Substitutions in a nanobody against an Arthrobacter metalloprotease

The surface covered by this nanobody was mostly beta strand, with valines and a threonine lying among charged side chains. It belongs to a metalloprotease from Arthrobacter, and the sequence here may represent just one domain.

Target: MRIVVVRTGGFAGLTRVWSTQVSTEEAEREWLPLLQERPPEKADGSDRFVYEISVGPAAVTLPEHCVQGKWRDLVDRARQGGRETDSNDG

Starting nanobody: EVQLVESGGGLVKPGGSLRLSCAASGFTFSDWLMAWFRQAPGKEREFVSAIFVDGVKQYARSVKGRFTISRDNAKNSLYLQMNSLRAEDTAVYYCAAMDPRDVELTPEGADYWGQGTLVTVSS

The two are predicted to dock like this:
Amino acid sequence: MRIVVVRTGGFAGLTRVWSTQVSTEEAEREWLPLLQERPPEKADGSDRFVYEISVGPAAVTLPEHCVQGKWRDLVDRARQGGRETDSNDG
Amino acid sequence: EVQLVESGGGLVKPGGSLRLSCAASGFTFSDWLMAWFRQAPGKEREFVSAIFVDGVKQYARSVKGRFTISRDNAKNSLYLQMNSLRAEDTAVYYCAAMDPRDVELTPEGADYWGQGTLVTVSS
Repeated sequence: MRIVVVRTGGFAGLTRVWSTQVSTEEAEREWLPLLQERPPEKADGSDRFVYEISVGPAAVTLPEHCVQGKWRDLVDRARQGGRETDSNDG
Repeated sequence: EVQLVESGGGLVKPGGSLRLSCAASGFTFSDWLMAWFRQAPGKEREFVSAIFVDGVKQYARSVKGRFTISRDNAKNSLYLQMNSLRAEDTAVYYCAAMDPRDVELTPEGADYWGQGTLVTVSS
């Protein structure tokens, strides 16, 4: 099952993408319940970025300020899966 | 050897339509984020559209609603259907392959490029 994180924003409207494969067991245990628990809040006009996060068929759009706790763990999971020292190792 | 070969460019009147194709070889096409970029004379190459391995699509704001990206993994092919074309869409259009694991949708994020196909929108 694939985790895909698409971050869009900034002055230029830049889009950054992270994705990784995870087992169906991991997705069903750790991530799919999170995507089903609550609707995302609307974007705050002060947020620089909007996140579009998907795990398999489930998807959610979150403003930057909502990417905390388990949502941050999910984004970090997608970034860690990059693995080629994830050229952003800094 | 990776190759991306664009086709389908040409001259079209404003309001017309054109369909671009990109034939890919030398890599596992189904594992890659595929994208279209374009470069008008005197301007920097800019993002047009991308399509993920799972079919998720992204569009530049200037083309959303008019252009449709698609892919056929069985044919190792990427497509761009361009409708309601405007003079501002005149550019060389490039096919690009991008590693979806960690990438920005900018020219610097592409690992492979095609040679480009010219689209001219003129009366």

All structures and outcomes below came from computation, with no assay behind them. Residues are numbered sequentially along each chain, without an antibody numbering scheme.

In the starting model, the binder's CDR3 loop ran alongside a target strand, making backbone hydrogen bonds to target Thr15, Val17 and Ser19. From the binder's CDR2 loop, Phe52 lay against target Val4 and Val17, Val53 against target Arg2, and Gln58 against target Val6. Each design was made from the current lead, initially the starting nanobody, and compared with it. All substitutions were in the binder.

1. The prediction for p.Leu33Tyr + p.Phe52Met + p.Leu105Asp was that binding went sharply down. All three original side chains had touched target Val17, Leu33 only lightly, and Leu105 had also rested against target Thr15. The variant could not be placed reliably, so its contacts are unknown. Putting a charged aspartate against a valine was a plausible cost, but its effect could not be separated from the other two changes.

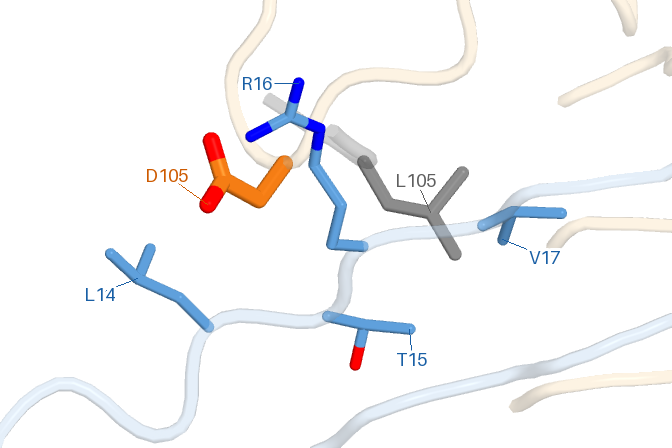
The p.Leu105Asp substitution overlaid on the earlier pose, with the old side chain gray, the new one orange, and target Leu14, Thr15, Arg16 and Val17 blue. The close-ups each come from a single predicted structure, whose polar contacts are dashed; only those that persist from model to model count as bonds in the text.

2. When p.Val103Leu + p.Leu105Val went into the binder, predicted affinity fell steeply. Val103 and Leu105 had made backbone hydrogen bonds to target Val17 and Thr15, respectively, and no dependable arrangement emerged afterward. Both replacements were still hydrophobic, which suggests that length and branching mattered at one or both positions.

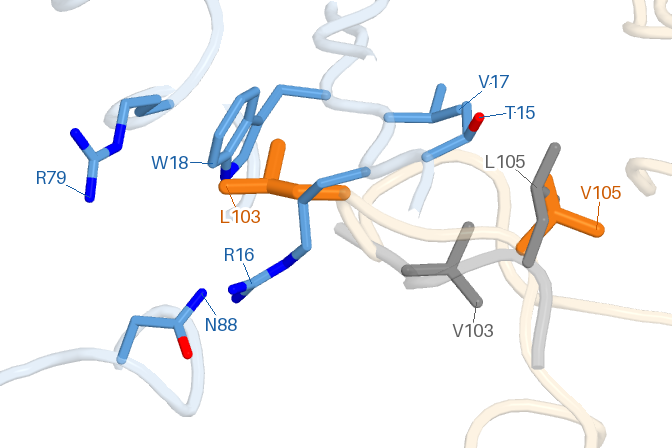
Overlay of p.Val103Leu + p.Leu105Val on the earlier pose, near target Thr15, Arg16, Val17 and Trp18.

3. What p.Leu33Val + p.Arg101Ser + p.Leu105Val did to modelled binding was weaken it greatly. Arg101 had bonded backbone to backbone with target Ser19, while both leucines had reached target Val17. The new complex was too uncertain to read. Valine is shorter than leucine and may have left that target side chain poorly covered.

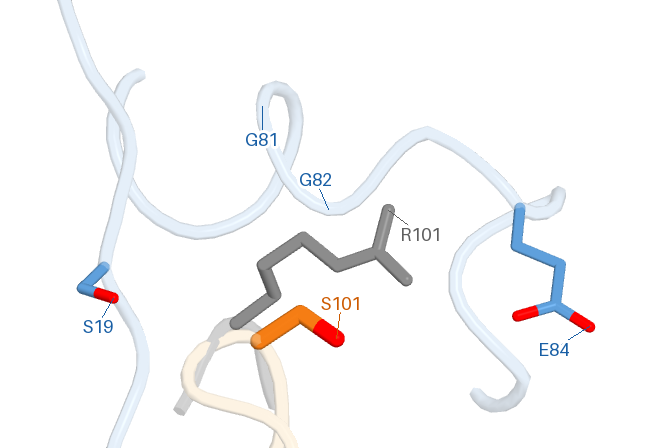
Overlay of p.Arg101Ser, with target Ser19, Gly81, Gly82 and Glu84.

4. For p.Gln58Gly + p.Asp102Tyr + p.Glu104Ala, the computed call was binding far down. Gln58 had hydrogen-bonded to target Glu52, Asp102 had formed a salt bridge with target Arg16, and Glu104 had leaned on that same arginine. The variant had no trustworthy placement. Removing both acids from around a positive charge could have hurt, as could losing the glutamine side chain.

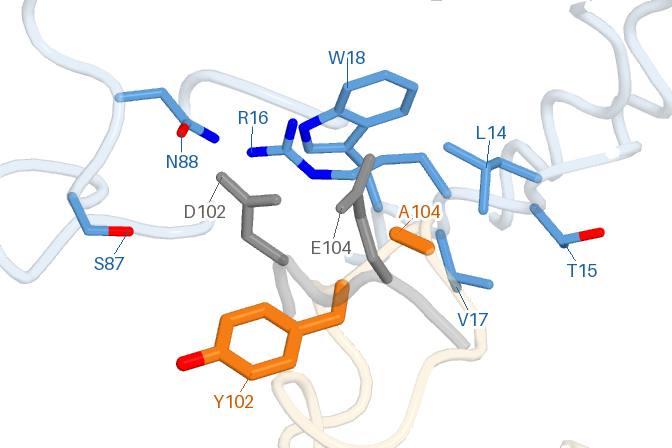
Overlay of p.Asp102Tyr + p.Glu104Ala beside target Arg16, Val17 and Trp18.

5. With p.Phe52Leu + p.Arg101Trp + p.Asp102Phe in the binder, expected affinity dropped a long way. The current lead had used Phe52 to cover target Val4 and Val17, and Asp102 to engage target Arg16 and Trp18. New contacts could not be assigned, but phenylalanine cannot form a salt bridge, and adjacent bulky rings may have been hard for CDR3 to accommodate.

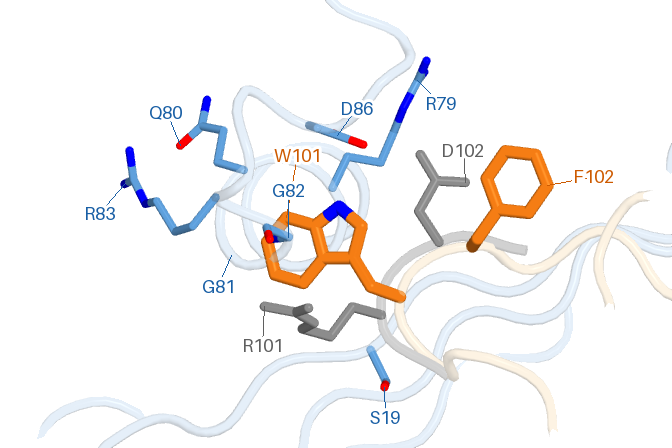
Overlay of p.Arg101Trp + p.Asp102Phe, with target Ser19, Arg83 and Asp86.

6. The predicted effect of p.Arg101Lys + p.Thr106Gly was to weaken binding severely. Arg101 had held target Ser19 through its backbone, and Thr106 had only grazed target Leu14. The variant's position was uncertain, and the old contacts do not explain so large a loss, especially as lysine kept the charge. Glycine may have made the loop too flexible.

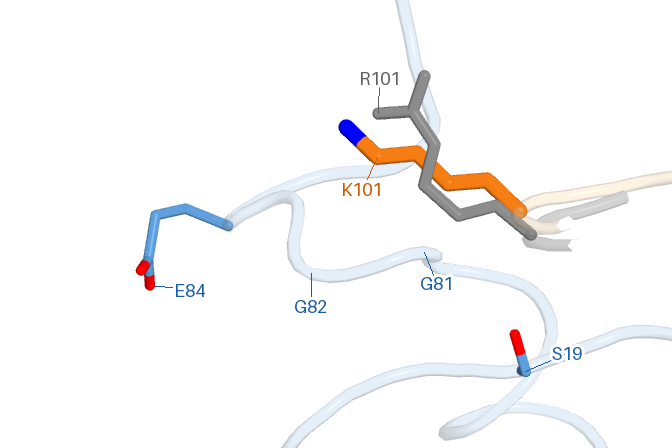
Close-up of p.Arg101Lys with target Ser19, Gly81, Gly82 and Glu84.

7. The call on p.Arg101Met + p.Asp102Tyr was that predicted binding went down heavily. The original pair had contacted target Arg16, Trp18 and Ser19, whereas the replacements gave no credible complex. Asp102 had also sat near the like charge of target Asp86, but any relief from removing that repulsion was apparently outweighed.

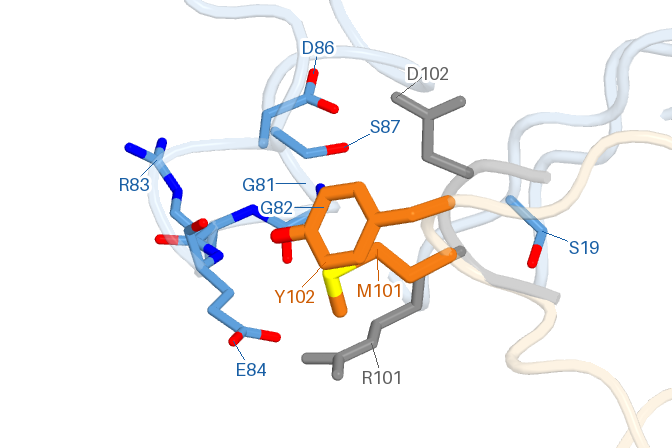
Overlay of p.Arg101Met + p.Asp102Tyr near target Ser19, Arg83, Glu84 and Asp86.

8. Once p.Asp102Ser + p.Glu104Gln + p.Thr106Ile were introduced, computed affinity fell sharply. The acids beside target Arg16 became neutral polar residues, and the side chain skimming target Leu14 became hydrophobic. No reliable geometry resulted. One reading is that polarity alone could not replace negative charge near the arginine.

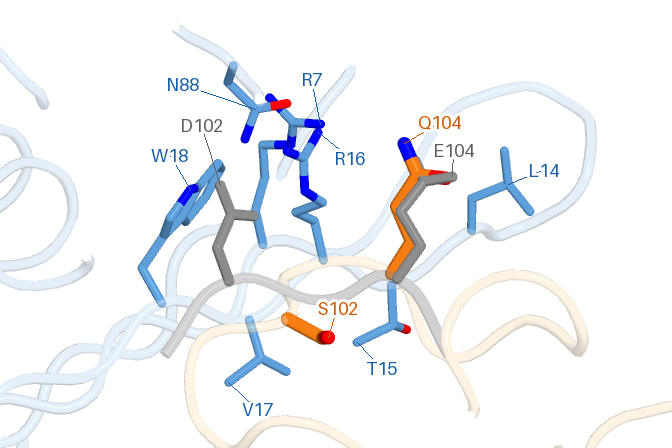
Overlay of p.Asp102Ser + p.Glu104Gln, with target Arg7, Arg16 and Trp18.

9. What p.Asp54Thr + p.Asp102Phe + p.Thr106Gln did was leave predicted binding much weaker. Asp54 and Thr106 had made only glancing contact with target Val4 and Leu14, respectively. Losing the salt bridge from Asp102 to target Arg16 was therefore the likelier cause, although the variant offered no interpretable interface to check.

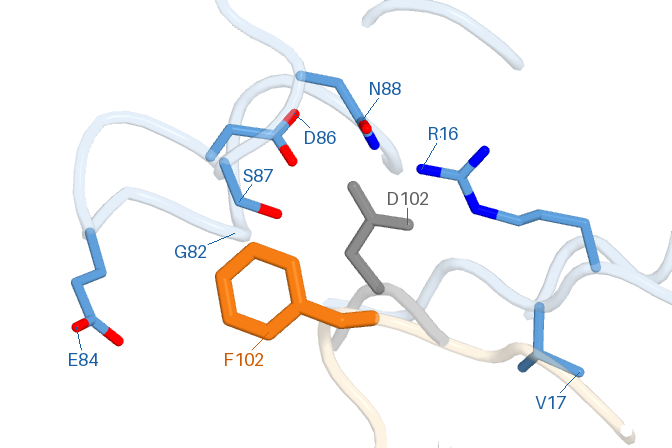
Overlay of p.Asp102Phe among target Arg16, Val17, Glu84 and Asp86.

10. For p.Pro100Ser + p.Val103Ile + p.Glu104Trp, modelled binding came out far down. Pro100 and Val103 had made backbone bonds to target Ser19 and Val17, and Glu104 had lain against target Arg16. Where the variant would sit was unclear. Proline restricts the backbone, so serine may have loosened a useful loop shape, while the larger residues may have crowded it.

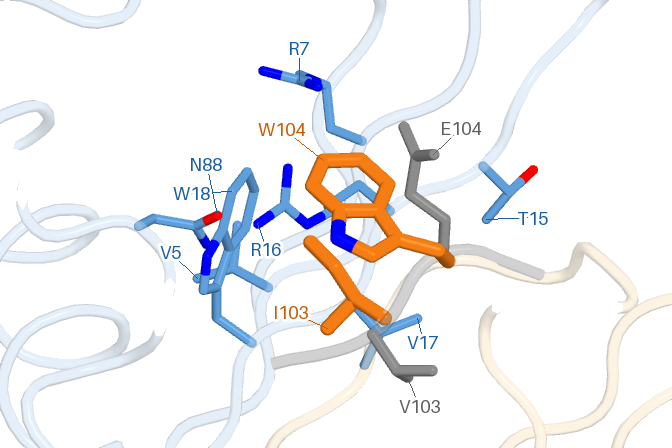
Overlay of p.Val103Ile + p.Glu104Trp along target Thr15, Arg16, Val17 and Trp18.

11. When the binder took p.Pro100Lys + p.Asp102Asn, predicted affinity fell greatly. The old residues had contacted target Ser19, Arg16 and Trp18, and the new ones could not be located with confidence. Asparagine keeps roughly the shape of aspartate without its charge, so the missing salt bridge, the missing proline ring or both could have been responsible.

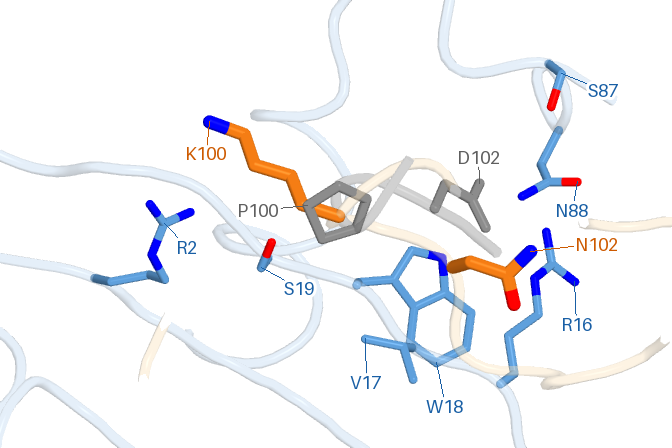
Overlay of p.Pro100Lys + p.Asp102Asn, with target Arg2, Arg16, Trp18 and Ser19.

12. What p.Gly55Leu + p.Val56Ile did to predicted binding was strengthen it greatly. Neither CDR2 position had kept a consistent contact before. Now Leu55 rested against target Pro57, and Ile56 brushed target Val4, Val6 and Ser54. Elsewhere, binder Gln58 gained contact with target Thr15, while binder Phe52 lost its packing against target Val17. Extra hydrophobic bulk probably filled unused space, though the credit could not be divided. Both substitutions were carried forward in the current lead.

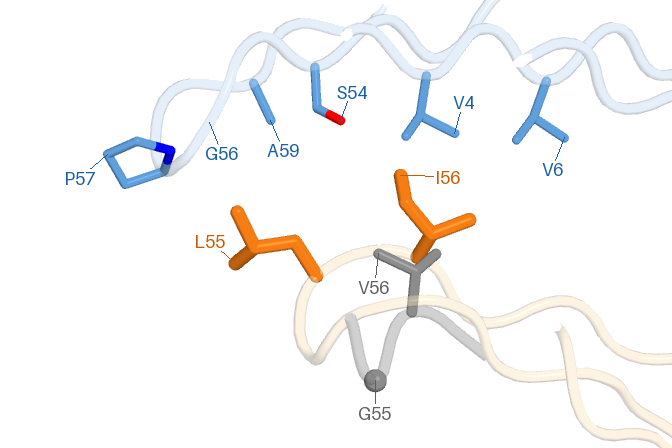
Close-up of p.Gly55Leu + p.Val56Ile with target Val4, Val6, Ser54 and Pro57.

13. The prediction for p.Ile56Asn + p.Val103Tyr + p.Leu105Thr put binding far down. Ile56 had been near target Val4 and Val6, and Val103 and Leu105 had paired with the target strand. No convincing complex remained. Polar asparagine and threonine may have suited the target's valines poorly, and tyrosine may have been too large for position 103.

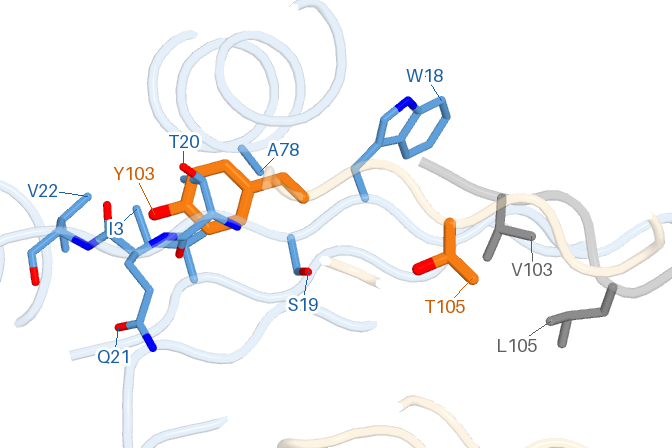
Overlay of p.Val103Tyr + p.Leu105Thr, with target Trp18, Ser19, Thr20 and Gln21.

14. With p.Phe52Tyr + p.Pro100Asn + p.Val103His in place, expected affinity dropped steeply. In the current lead, Phe52 lay against target Arg2 and Val4, while Pro100 and Val103 bonded to target Ser19 and Val17. The variant's contacts could not be established. Side chains influence backbone shape, so the CDR3 changes may have disturbed that pairing.

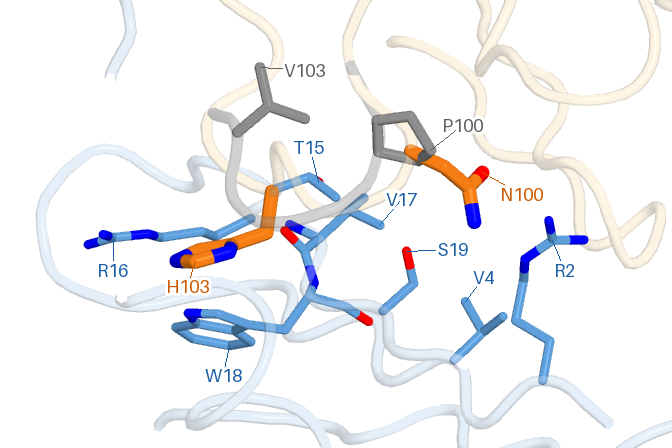
Overlay of p.Pro100Asn + p.Val103His near target Val17, Trp18 and Ser19.

15. The computed effect of p.Phe52Ile + p.Gln58Lys + p.Thr106Ile was to strengthen binding. Ile52 settled against target Val6 and Val17, whereas phenylalanine had met target Arg2 and Val4. Lys58 kept the contacts with target Val6 and Thr15, exchanged a hydrogen bond to target Glu52 for a salt bridge, and added a hydrogen bond to target Thr8. Lysine plausibly suited this spot because its hydrocarbon stem could lie on the strands while its charged tip reached polar partners. Binder Ile56 also gained packing against target Val6 and Glu52, while Ile106, like threonine, only skimmed target Leu14. All three substitutions entered the current lead, with their separate contributions unresolved.

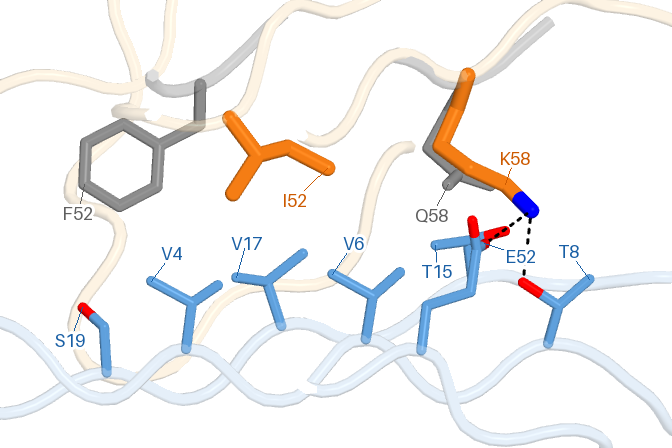
Close-up of p.Phe52Ile + p.Gln58Lys with target Val6, Thr8, Thr15, Val17 and Glu52.

16. The call for p.Leu33Val + p.Lys58Asn was that predicted binding went down. Leu33 had by now sat snugly against target Val17, which the shorter valine scarcely reached. Asn58 hydrogen-bonded to target Thr8 and Thr15 but lost both target Val6 and the salt bridge to target Glu52. Binder Val53 picked up target Val4, apparently too little to offset the shortened side chains.

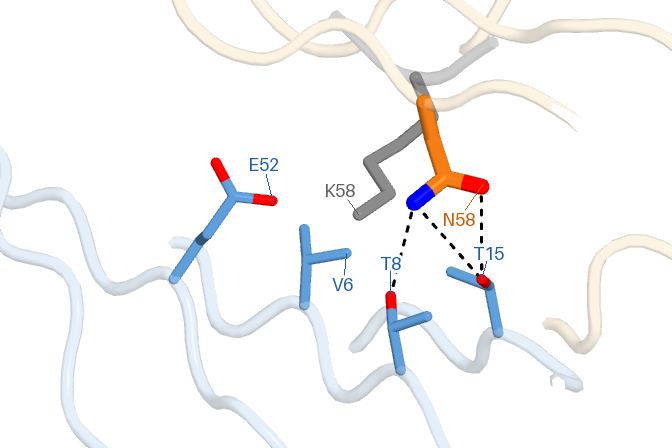
Close-up of p.Lys58Asn with target Val6, Thr8, Thr15 and Glu52.

17. When p.Ile52Met + p.Leu55Ser + p.Ile56Lys went in, modelled affinity fell a long way. The isoleucines had together covered target Val6, Val17 and Glu52, while Leu55 by then only brushed target Gly56 through Ala59. The variant could not be positioned reliably. A lysine near target Glu52 might look attractive, but the loss of fitted hydrophobic contact may have mattered more.

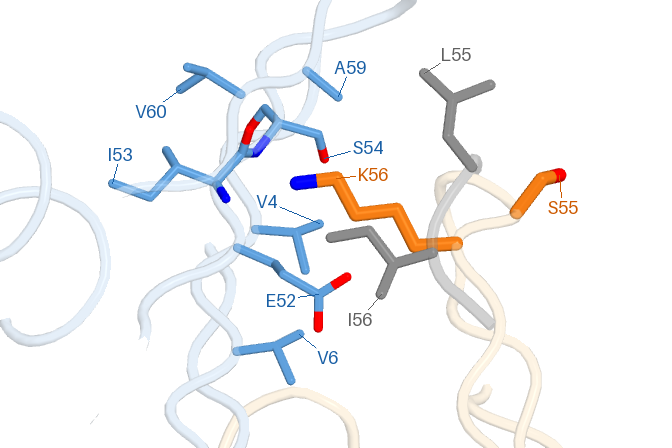
Overlay of p.Leu55Ser + p.Ile56Lys, with target Val4, Val6, Glu52 and Ser54.

18. What p.Lys58Gly + p.Ile106Ser did to predicted binding was weaken it. Neither new residue held a lasting contact, although binder Ile56 gained one with target Val4. Lys58 had engaged target Val6, Thr8, Thr15 and Glu52, whereas Ile106 had merely grazed target Leu14, so removing the lysine was probably the larger cost.

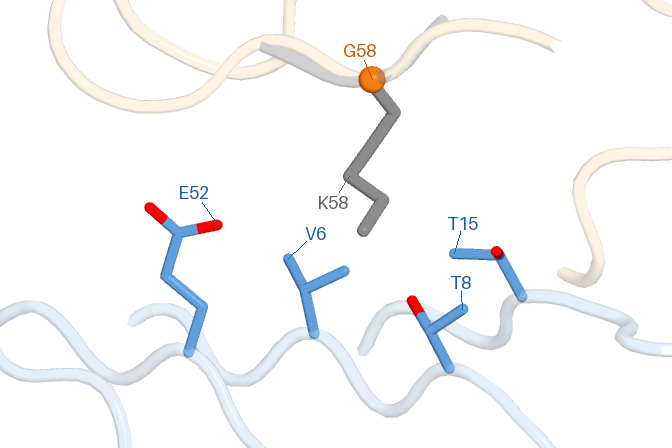
Close-up of p.Lys58Gly with target Val6, Thr8, Thr15 and Glu52.

The best overall was design 15, predicted to bind far better than the start. It carried p.Phe52Ile + p.Gly55Leu + p.Val56Ile + p.Gln58Lys + p.Thr106Ile, and its interface was modelled with confidence.

Final nanobody: EVQLVESGGGLVKPGGSLRLSCAASGFTFSDWLMAWFRQAPGKEREFVSAIIVDLIKKYARSVKGRFTISRDNAKNSLYLQMNSLRAEDTAVYYCAAMDPRDVELIPEGADYWGQGTLVTVSS

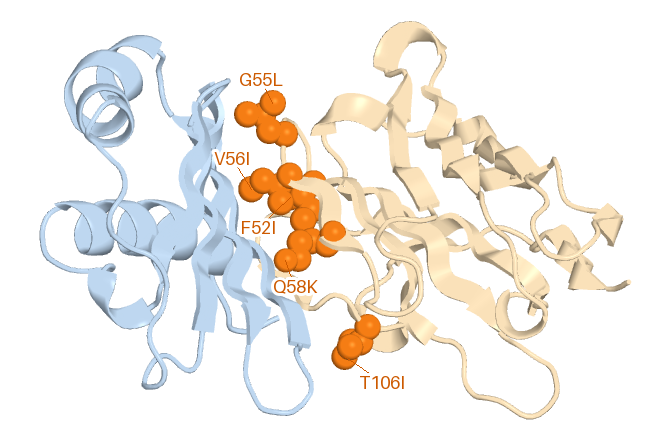
The whole final complex, with the target pale blue, the binder pale orange, and side chains that differ from the start as orange spheres.

For this target, the predictions favored keeping binder Pro100 through Leu105 intact. That stretch supplied backbone bonds to target Thr15, Val17 and Ser19, an aspartate at 102 for target Arg16 and Trp18, a glutamate at 104 against the same arginine, and a leucine at 105 over target Thr15. Every design that altered it fared far worse, even with conservative replacements, although none tested a substitution alone.

The predicted gains came with changes centered on CDR2: isoleucines at binder positions 52 and 56 over the target's valines, and a long, positive side chain at 58 reaching target Thr8 and Glu52. Binder Leu55 and Ile106 ended up peripheral, so the case for them was weaker. The final model also had binder Leu33 against target Val17, with binder Val53 touching target Arg2 and binder Asp31 forming a salt bridge to it. The predictions argued against combinations that removed the acids near target Arg16, reshaped the paired part of CDR3, shortened binder positions 33 or 58, or made binder positions 56 or 105 polar.